# Fitting a minibinder to a Haladaptatus output domain

The target, from a halobacterial output domain-containing protein of Haladaptatus: MSNNTPLDTENREQVTTTTHSLAFDPIADSVSEELITAVATLNDTDPAELVLLADCIDPDALDALFKPRMDGTPRETNGQVEFTYDSYHVTVDSGGTITLEYAESTTDS

The starting binder, 83 residues long: EEEEEEEEEEEELEELEALVLAILQEYLSGDDLYVEMRLGGGQYIRIRFDANGGTFDEEIIRLIAKLLKVFIKKIVKERAKQQ

A model of the two together, with the target as the first chain:
């Protein structure tokens, strides 16, 4: 009678949004480069074949926003930028985390 | 004379960036910022920053305006297609 299957395992499978989190070093890494590399890996393709990041967001401004000031001191602000890139929802956090969530709403594949 | 509108669109985008920057600077006398823009197809940009009781670094405001410029260019382009 009940259509409950135990433990909502099916819900997790049906709502499986693949979320991938990676850390970046605000001093040593460029957010744009880490992002491109991660998306190329997730898509299993050459980075040169990806949608141009510059068409979605200014990569230099994105990088600079999450780096320390030029004198090496940290910015006192906390922040996040969220945007769409190549069918991913991207979150960049000032704490040093990039999160990629594949959120194409076309059902599956 | 006729179809040289691309140069004028770029100039309009630069003016729009300057306007967004001016609005952000006046708005950001507080200690937090939240901006969200959306476009069809599920596209969006969302920016949230908190000055933690201080004031925003002017460089951050300028960088945020640069991020929004790209997205605004997409919005302008999509509206032109709807015309």
């Amino acid at each position: 009678m009940s259509n409950n299957t135990p433990l909502d395992t099916e819900n997790r499978e049906q709502v499986t949004t693949t979320t991938h989190s990676l850390a970046f070093d605000p001093i040593a890494d460029s957010v744009s480069e880490e992002l491109i590399t991660a998306v190329a890996t997730l898509n299993d393709t050459d980075p040169a074949e990806l949608v141009l990041l510059a068409d979605c967001i200014d990569p230099d401004a994105l990088d600079a926003l999450f780096k320390p000031r030029m004198d090496g001191t940290p910015r006192e602000t906390n922040g996040q930028v969220e945007f769409t890139y190549d069918s991913y929802h991207v979150t960049v956090d000032s704490g040093g985390t990039i999160t990629l969530e594949y959120a194409e709403s076309t059902t599956d594949s | 004379e006729e179809e040289e509108e691309e140069e004028e669109e770029e100039e309009e985008l630069e003016e729009l960036e300057a306007l967004v920057l001016a609005i952000l600077q006046e708005y950001l006398s507080g200690d937090d910022l939240y901006v969200e823009m959306r476009l069809g197809g599920g596209q969006y940009i969302r920016i949230r920053f908190d000055a933690n009781g201080g004031t925003f670094d002017e460089e951050i405001i300028r960088l945020i305006a640069k991020l929004l410029k790209v997205f605004i260019k997409k919005i302008v382009k999509e509206r032109a297609k709807q015309q």

The site combines a target strand, from T77 to T84, with helices and loops around I57, D58, A61 and L65. The binder pairs its second strand with that strand and lays its second helix beside it. All structures and binding effects here come from a prediction model, not from laboratory measurements.

Each trial alters the template, meaning the best design so far. Residues belong to the binder unless marked as the target's.

## The strand and the helix

Q: What do I47V in the strand and I60V and V70P in the helix do?

A: Predicted binding is essentially unchanged, so the template stays. V47 still meets target V81, while the shorter V60 only grazes its neighbors. P70 keeps target I57 and D58 and trades target C56 for A54 and D55.

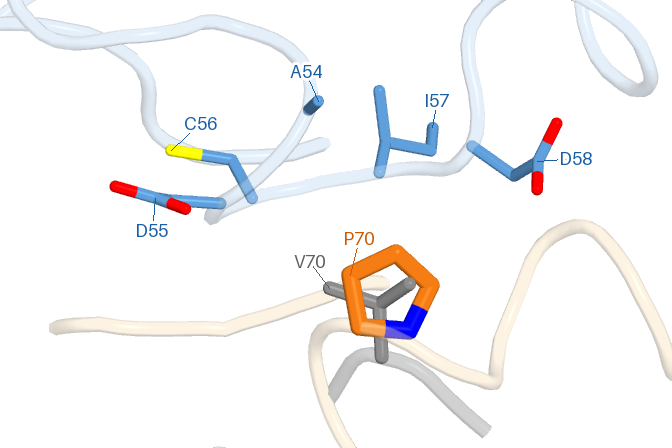
V70P beside target A54 through D58, with the old side chain gray, the new one orange and the target's residues blue. Here and below, any dashes link polar atoms that lie close in one sampled model; the text follows the consensus of the predictions, so the two can differ.

Q: How about Q43K and R48Q, both on the strand?

A: Predicted binding holds steady, and neither is kept. Position 43 hardly reaches target T84 either way. Position 48 hydrogen-bonds to target Q80 through its backbone, which glutamine does as well as arginine.

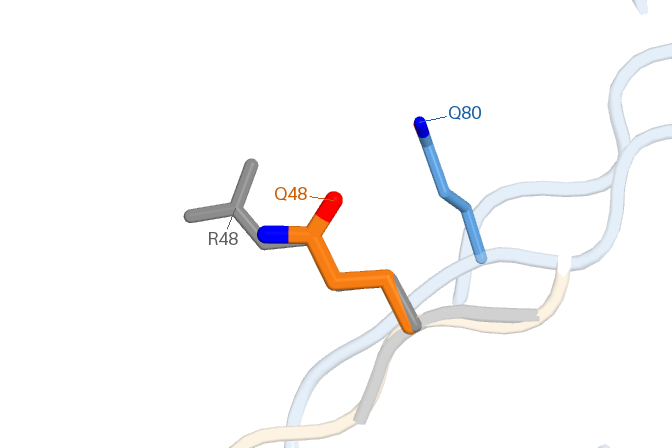
R48Q beside target Q80.

Q: What happens with Q43S, L67A and V70P?

A: The trio is predicted to improve binding and becomes the template. L67 touched target I57, A61, L62 and V81. Alanine retains only I57 but adds a backbone hydrogen bond to target D58, and P70 again reaches target A54 and D55. E59 also gains target R69 and M70, while S43 stays marginal. A smaller side chain may let the helix settle closer, though no substitution is isolated.

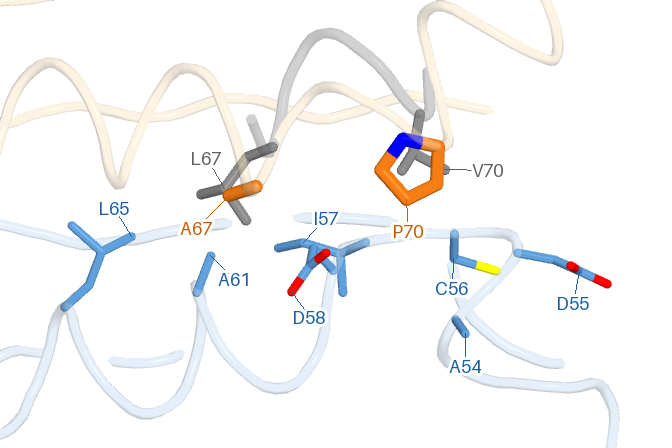
V70P and L67A with target A54 through D58, A61 and L65.

Q: What about D50E on the strand with L63I on the helix?

A: Predicted binding stays level, and the template stands. E50 preserves the backbone bond to target N78. I63 adds target A61 to leucine's contacts with target A64 and L65, but I60 and I64 lose hold of target L65.

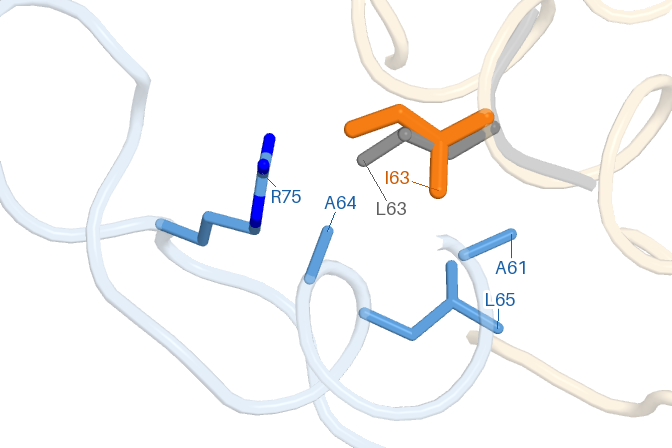
L63I near target A61, A64, L65 and R75.

Q: How do R46Y, I47T and L63K fare?

A: They are expected to reduce affinity sharply and are dropped. The model finds no reliable placement for the binder. R46 had formed a salt bridge with target E82, I47 rested against target V81, and L63 covered target A64 and L65. Removing that charge and making two hydrophobic contacts polar could each contribute.

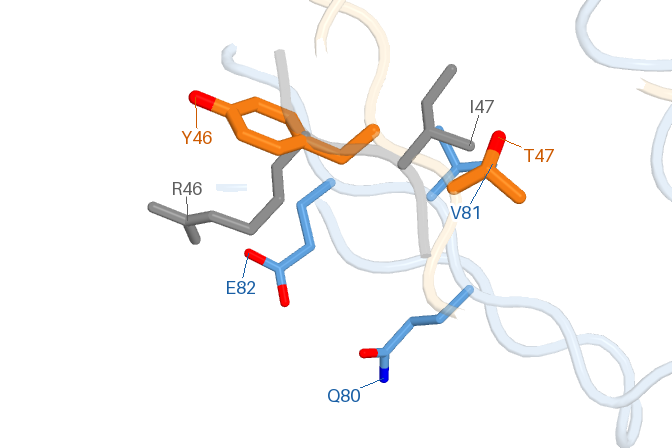
R46Y and I47T by target Q80, V81 and E82.

## The loop and the strand's ends

Q: What comes of E1S at the N-terminus and F56I in the loop before the second helix?

A: Predicted binding is improved, and both enter the template. Position 1 has no steady target contact before or after. F56 leaned on target T77, which isoleucine no longer does, and a few neighboring contacts also disappear. The contacts do not explain this gain.

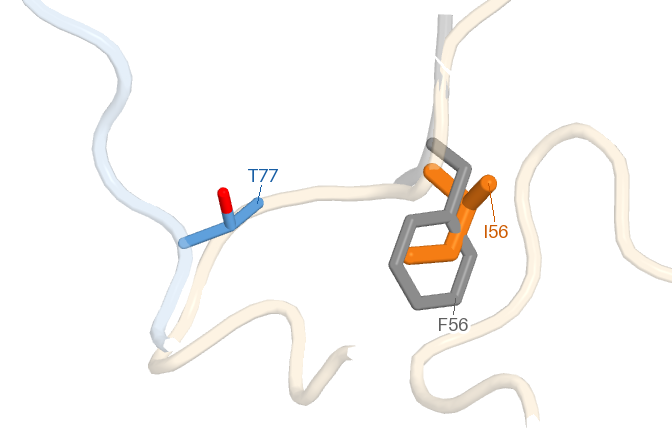
F56I near target T77.

Q: And Y44K, N52D and F71Y, in the strand, loop and helix?

A: This set is predicted to impair binding and is discarded. Y44 lay against target E82, F83, T84 and H89, hydrogen-bonding to the histidine. Lysine keeps just the backbone-mediated bonds to target T84. D52 gains a backbone bond to target E76, and position 71 still only brushes target C56. Losing the ring is a plausible cause, though D52 also puts an acid near another acid.

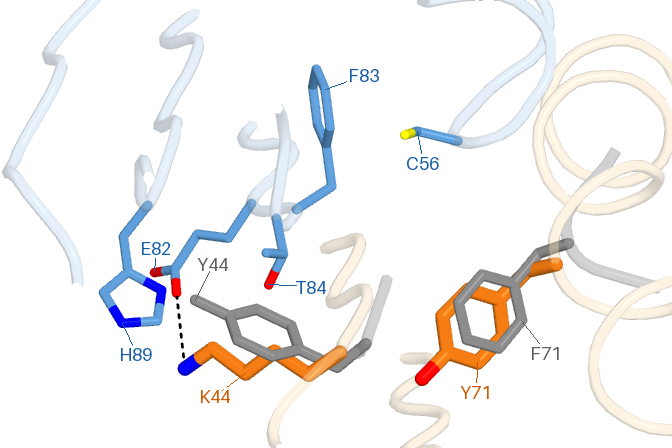
Y44K and F71Y with target C56, E82, F83, T84 and H89.

Q: What follows from I45V and D50E on the strand, plus T55Q in the loop?

A: The model expects reduced affinity, so none is adopted. V45 holds target F83 but loses target I57. E50 keeps its backbone bond and now rests against target N78, while Q55 newly skims target T77. These small shifts do not single out a cause.

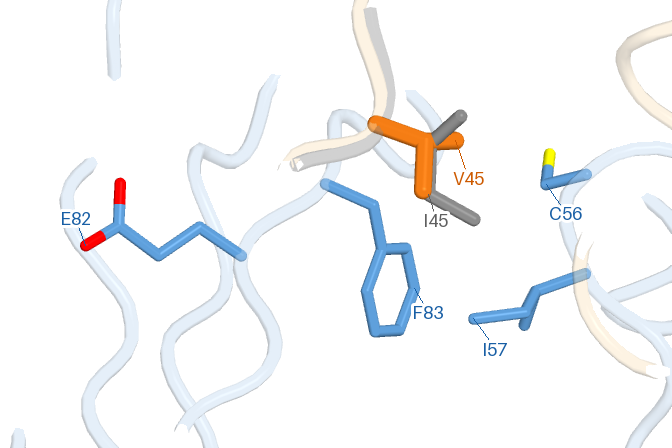
I45V with target C56, I57, E82 and F83.

Q: What if D50E is paired with I60L on the helix?

A: The pair is expected to enhance affinity and is carried forward. E50 bonds to target N78 as aspartate did, and L60 touches target T77 more lightly than isoleucine. Nearby, N52 gains a backbone bond to target E76 and contact with target T77. A better-seated loop may be the benefit, but neither substitution can claim it alone.

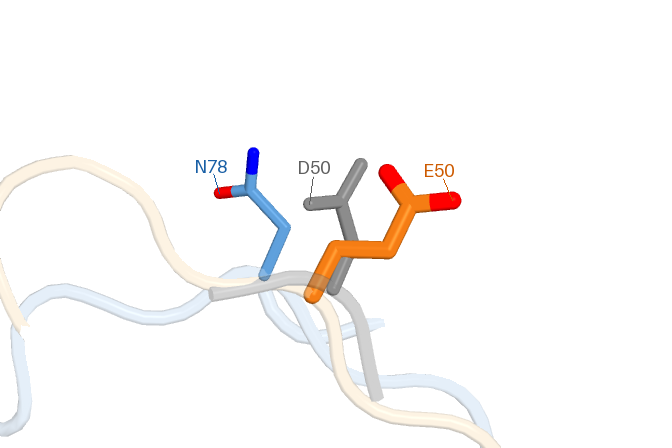
D50E beside target N78.

Q: What do S43D on the strand and N52K in the loop change?

A: Predicted binding is about the same, and the template is retained. D43 hydrogen-bonds to target T84, which serine scarcely reached. K52 keeps the backbone bond and stretches along target E76, T77 and N78. Extra contact at these margins brings no evident reward.

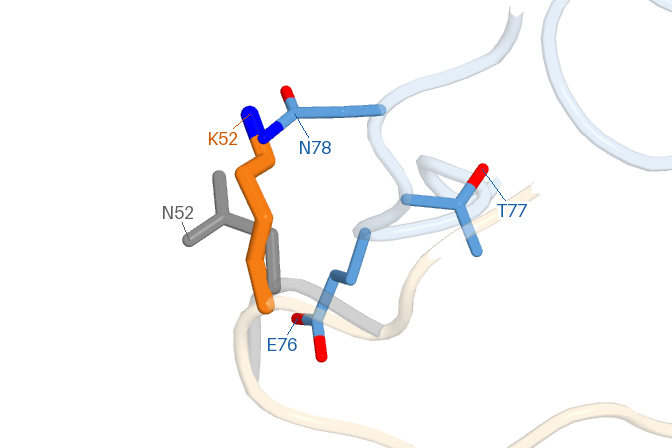
N52K alongside target E76, T77 and N78.

## The helix face and its neighbors

Q: What is the effect of A51F on the strand with P70E on the helix?

A: Predicted binding is greatly reduced, and both are set aside. F51 loses alanine's faint touch on target E76 and T77. Of proline's partners, E70 retains only target I57, and A67 loses its bond to target D58. Glutamate may be repelled by target D55 and D58, although the bulky F51 could also matter.

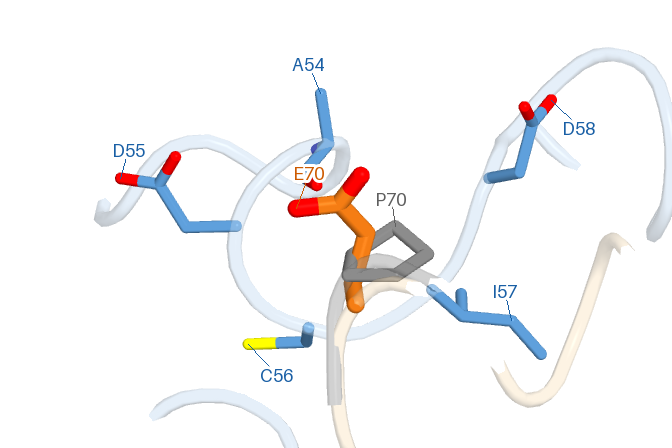
P70E near target A54 through D58.

Q: What about R62D and K81A, both on the second helix?

A: No real change in binding is predicted, and neither is kept. Both positions lack steady target contact before and after, which probably explains why altering their charges matters so little.

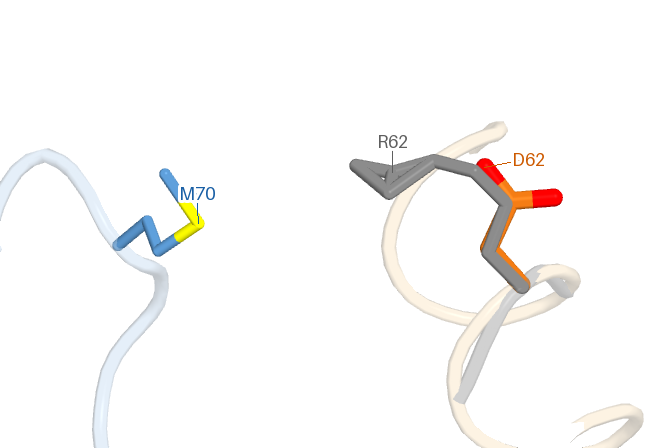
R62D with target M70.

Q: How does I45V do alongside L63I?

A: Predicted binding is unchanged, as is the template. V45 again gives up target I57 while holding target F83, and I63 adds target A61. Since I45V is tolerated here and D50E is now in the template, suspicion for their earlier joint loss shifts toward T55Q.

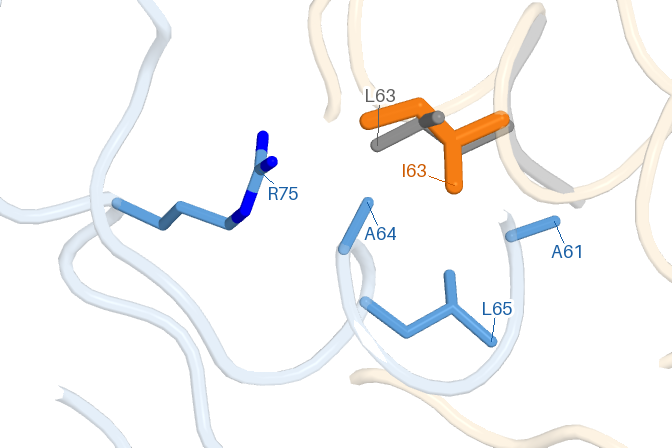
L63I with target A61, A64, L65 and R75.

Q: What happens with I47V, R48F and L63Y?

A: Expected affinity barely moves, so the template remains. V47 keeps target V81, and F48 keeps the backbone bond to target Q80. Y63 extends beyond target A64 and L65 to A61 and M70, suggesting room for a ring without a need for one.

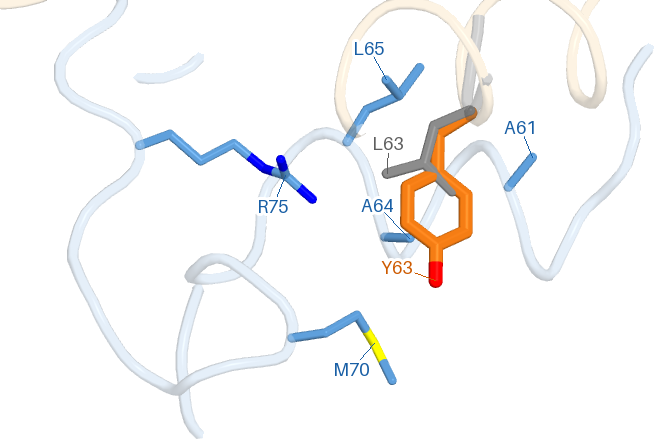
L63Y among target A61, A64, L65, M70 and R75.

Q: What of Q25I on the first helix, with L63I and A67V on the second?

A: They are predicted to impair binding severely and are rejected. Position 25 stays clear of the target, and I63 adds target A61 as in earlier neutral trials. V67 gains target A61 and L65 but loses the bond to target D58, while N52 lets go of target E76 and T77. The branched valine may displace the helix, though an effect of Q25I cannot be excluded.

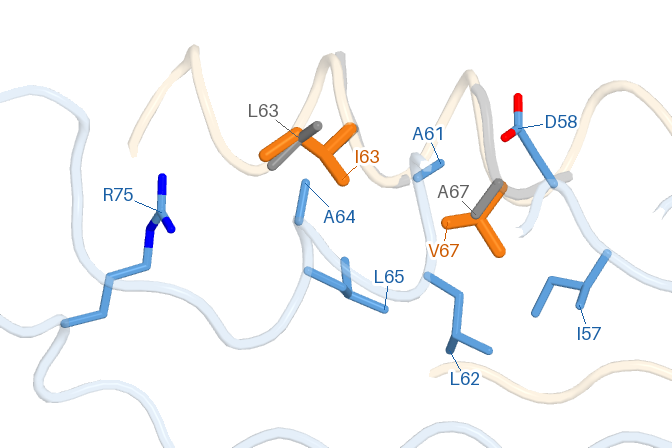
A67V and L63I with target I57, D58, A61, L62, A64, L65 and R75.

Q: And N52D in the loop with K66R and A67N on the helix?

A: A large drop in affinity is expected, and the template is kept. D52 loses target T77, while R66 adds a salt bridge to target D58. N67 hydrogen-bonds to the backbone of target A61 and L62, but alanine's bond to target D58 is gone, and P70 slips off target A54 and D58. This again suggests, without proving, that position 67 suits a small residue.

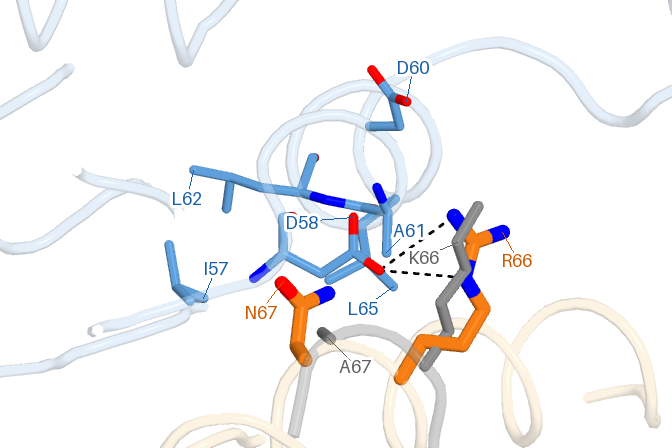
A67N and K66R near target I57, D58, D60, A61, L62 and L65.

## The strand's center and the loop

Q: How do I47H on the strand and D57Q in the loop turn out?

A: Predicted binding is much reduced, and neither is adopted. No dependable complex emerges, so new contacts cannot be read. Histidine puts a polar ring where isoleucine met target V81, and glutamine removes the charge behind the salt bridge to target R69. Either could be responsible.

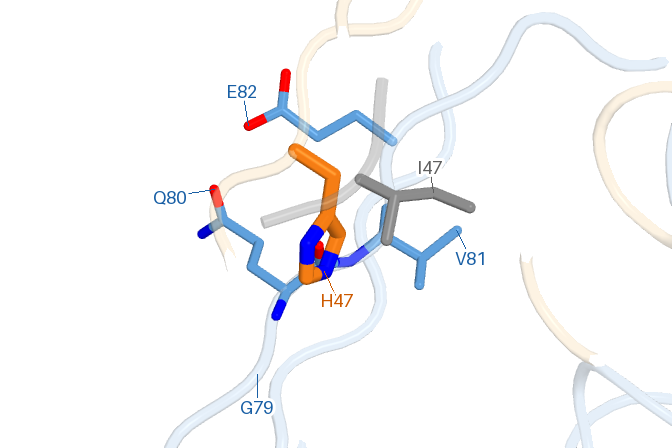
I47H, laid onto the earlier design's pose, by target G79, Q80, V81 and E82.

Q: What do N52I and L63I do together?

A: Predicted binding is much as before, and the template stands. I52 keeps the backbone bond and lies along target E76, T77 and N78, much like lysine. I63 again adds target A61 without an evident gain.

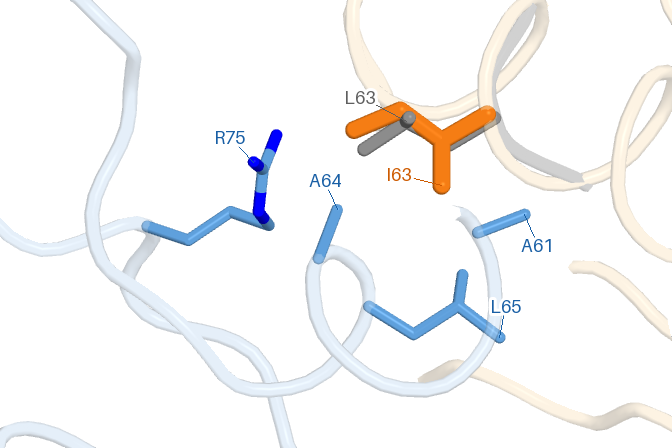
L63I beside target A61, A64, L65 and R75.

## The whole interface

The best design carries E1S, Q43S, D50E, F56I, I60L, L67A and V70P. It is predicted to bind far better than the start, with a confidently modelled interface.

Its sequence: SEEEEEEEEEEELEELEALVLAILQEYLSGDDLYVEMRLGGGSYIRIRFEANGGTIDEELIRLIAKALKPFIKKIVKERAKQQ

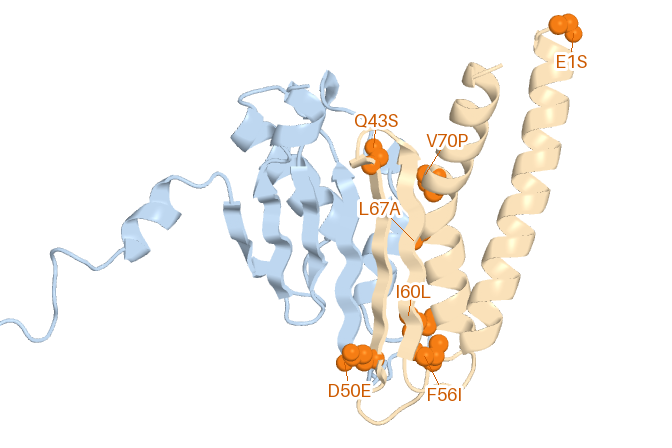
The final complex, with the target pale blue, the binder pale orange and side chains that differ from the start as orange spheres.

The predictions favor a binder that extends the target's sheet, with backbone bonds from positions 44, 46, 48 and 50 to target T84, E82, Q80 and N78, continued by loop positions 52 and 54 at target E76. Along that strand, they favor tyrosine at 44, arginine at 46 opposite target E82, isoleucine or valine at 45 and 47, and F49 against target L65. Position 48 accepts varied side chains.

On the helix, the preferred pattern is leucine, isoleucine or tyrosine at 63, a small alanine at 67 and proline at 70. The acidic D57 and E59 complement target R69 and R75.

Because substitutions came in groups, the warnings are inferences. The predictions disfavor polar residues at 47, lysine at 44 or 63, valine or asparagine at 67, acids at 52 or 70, and losing the salt bridges of R46 or D57. Added contacts count for little when the bond from position 67 to target D58 is lost.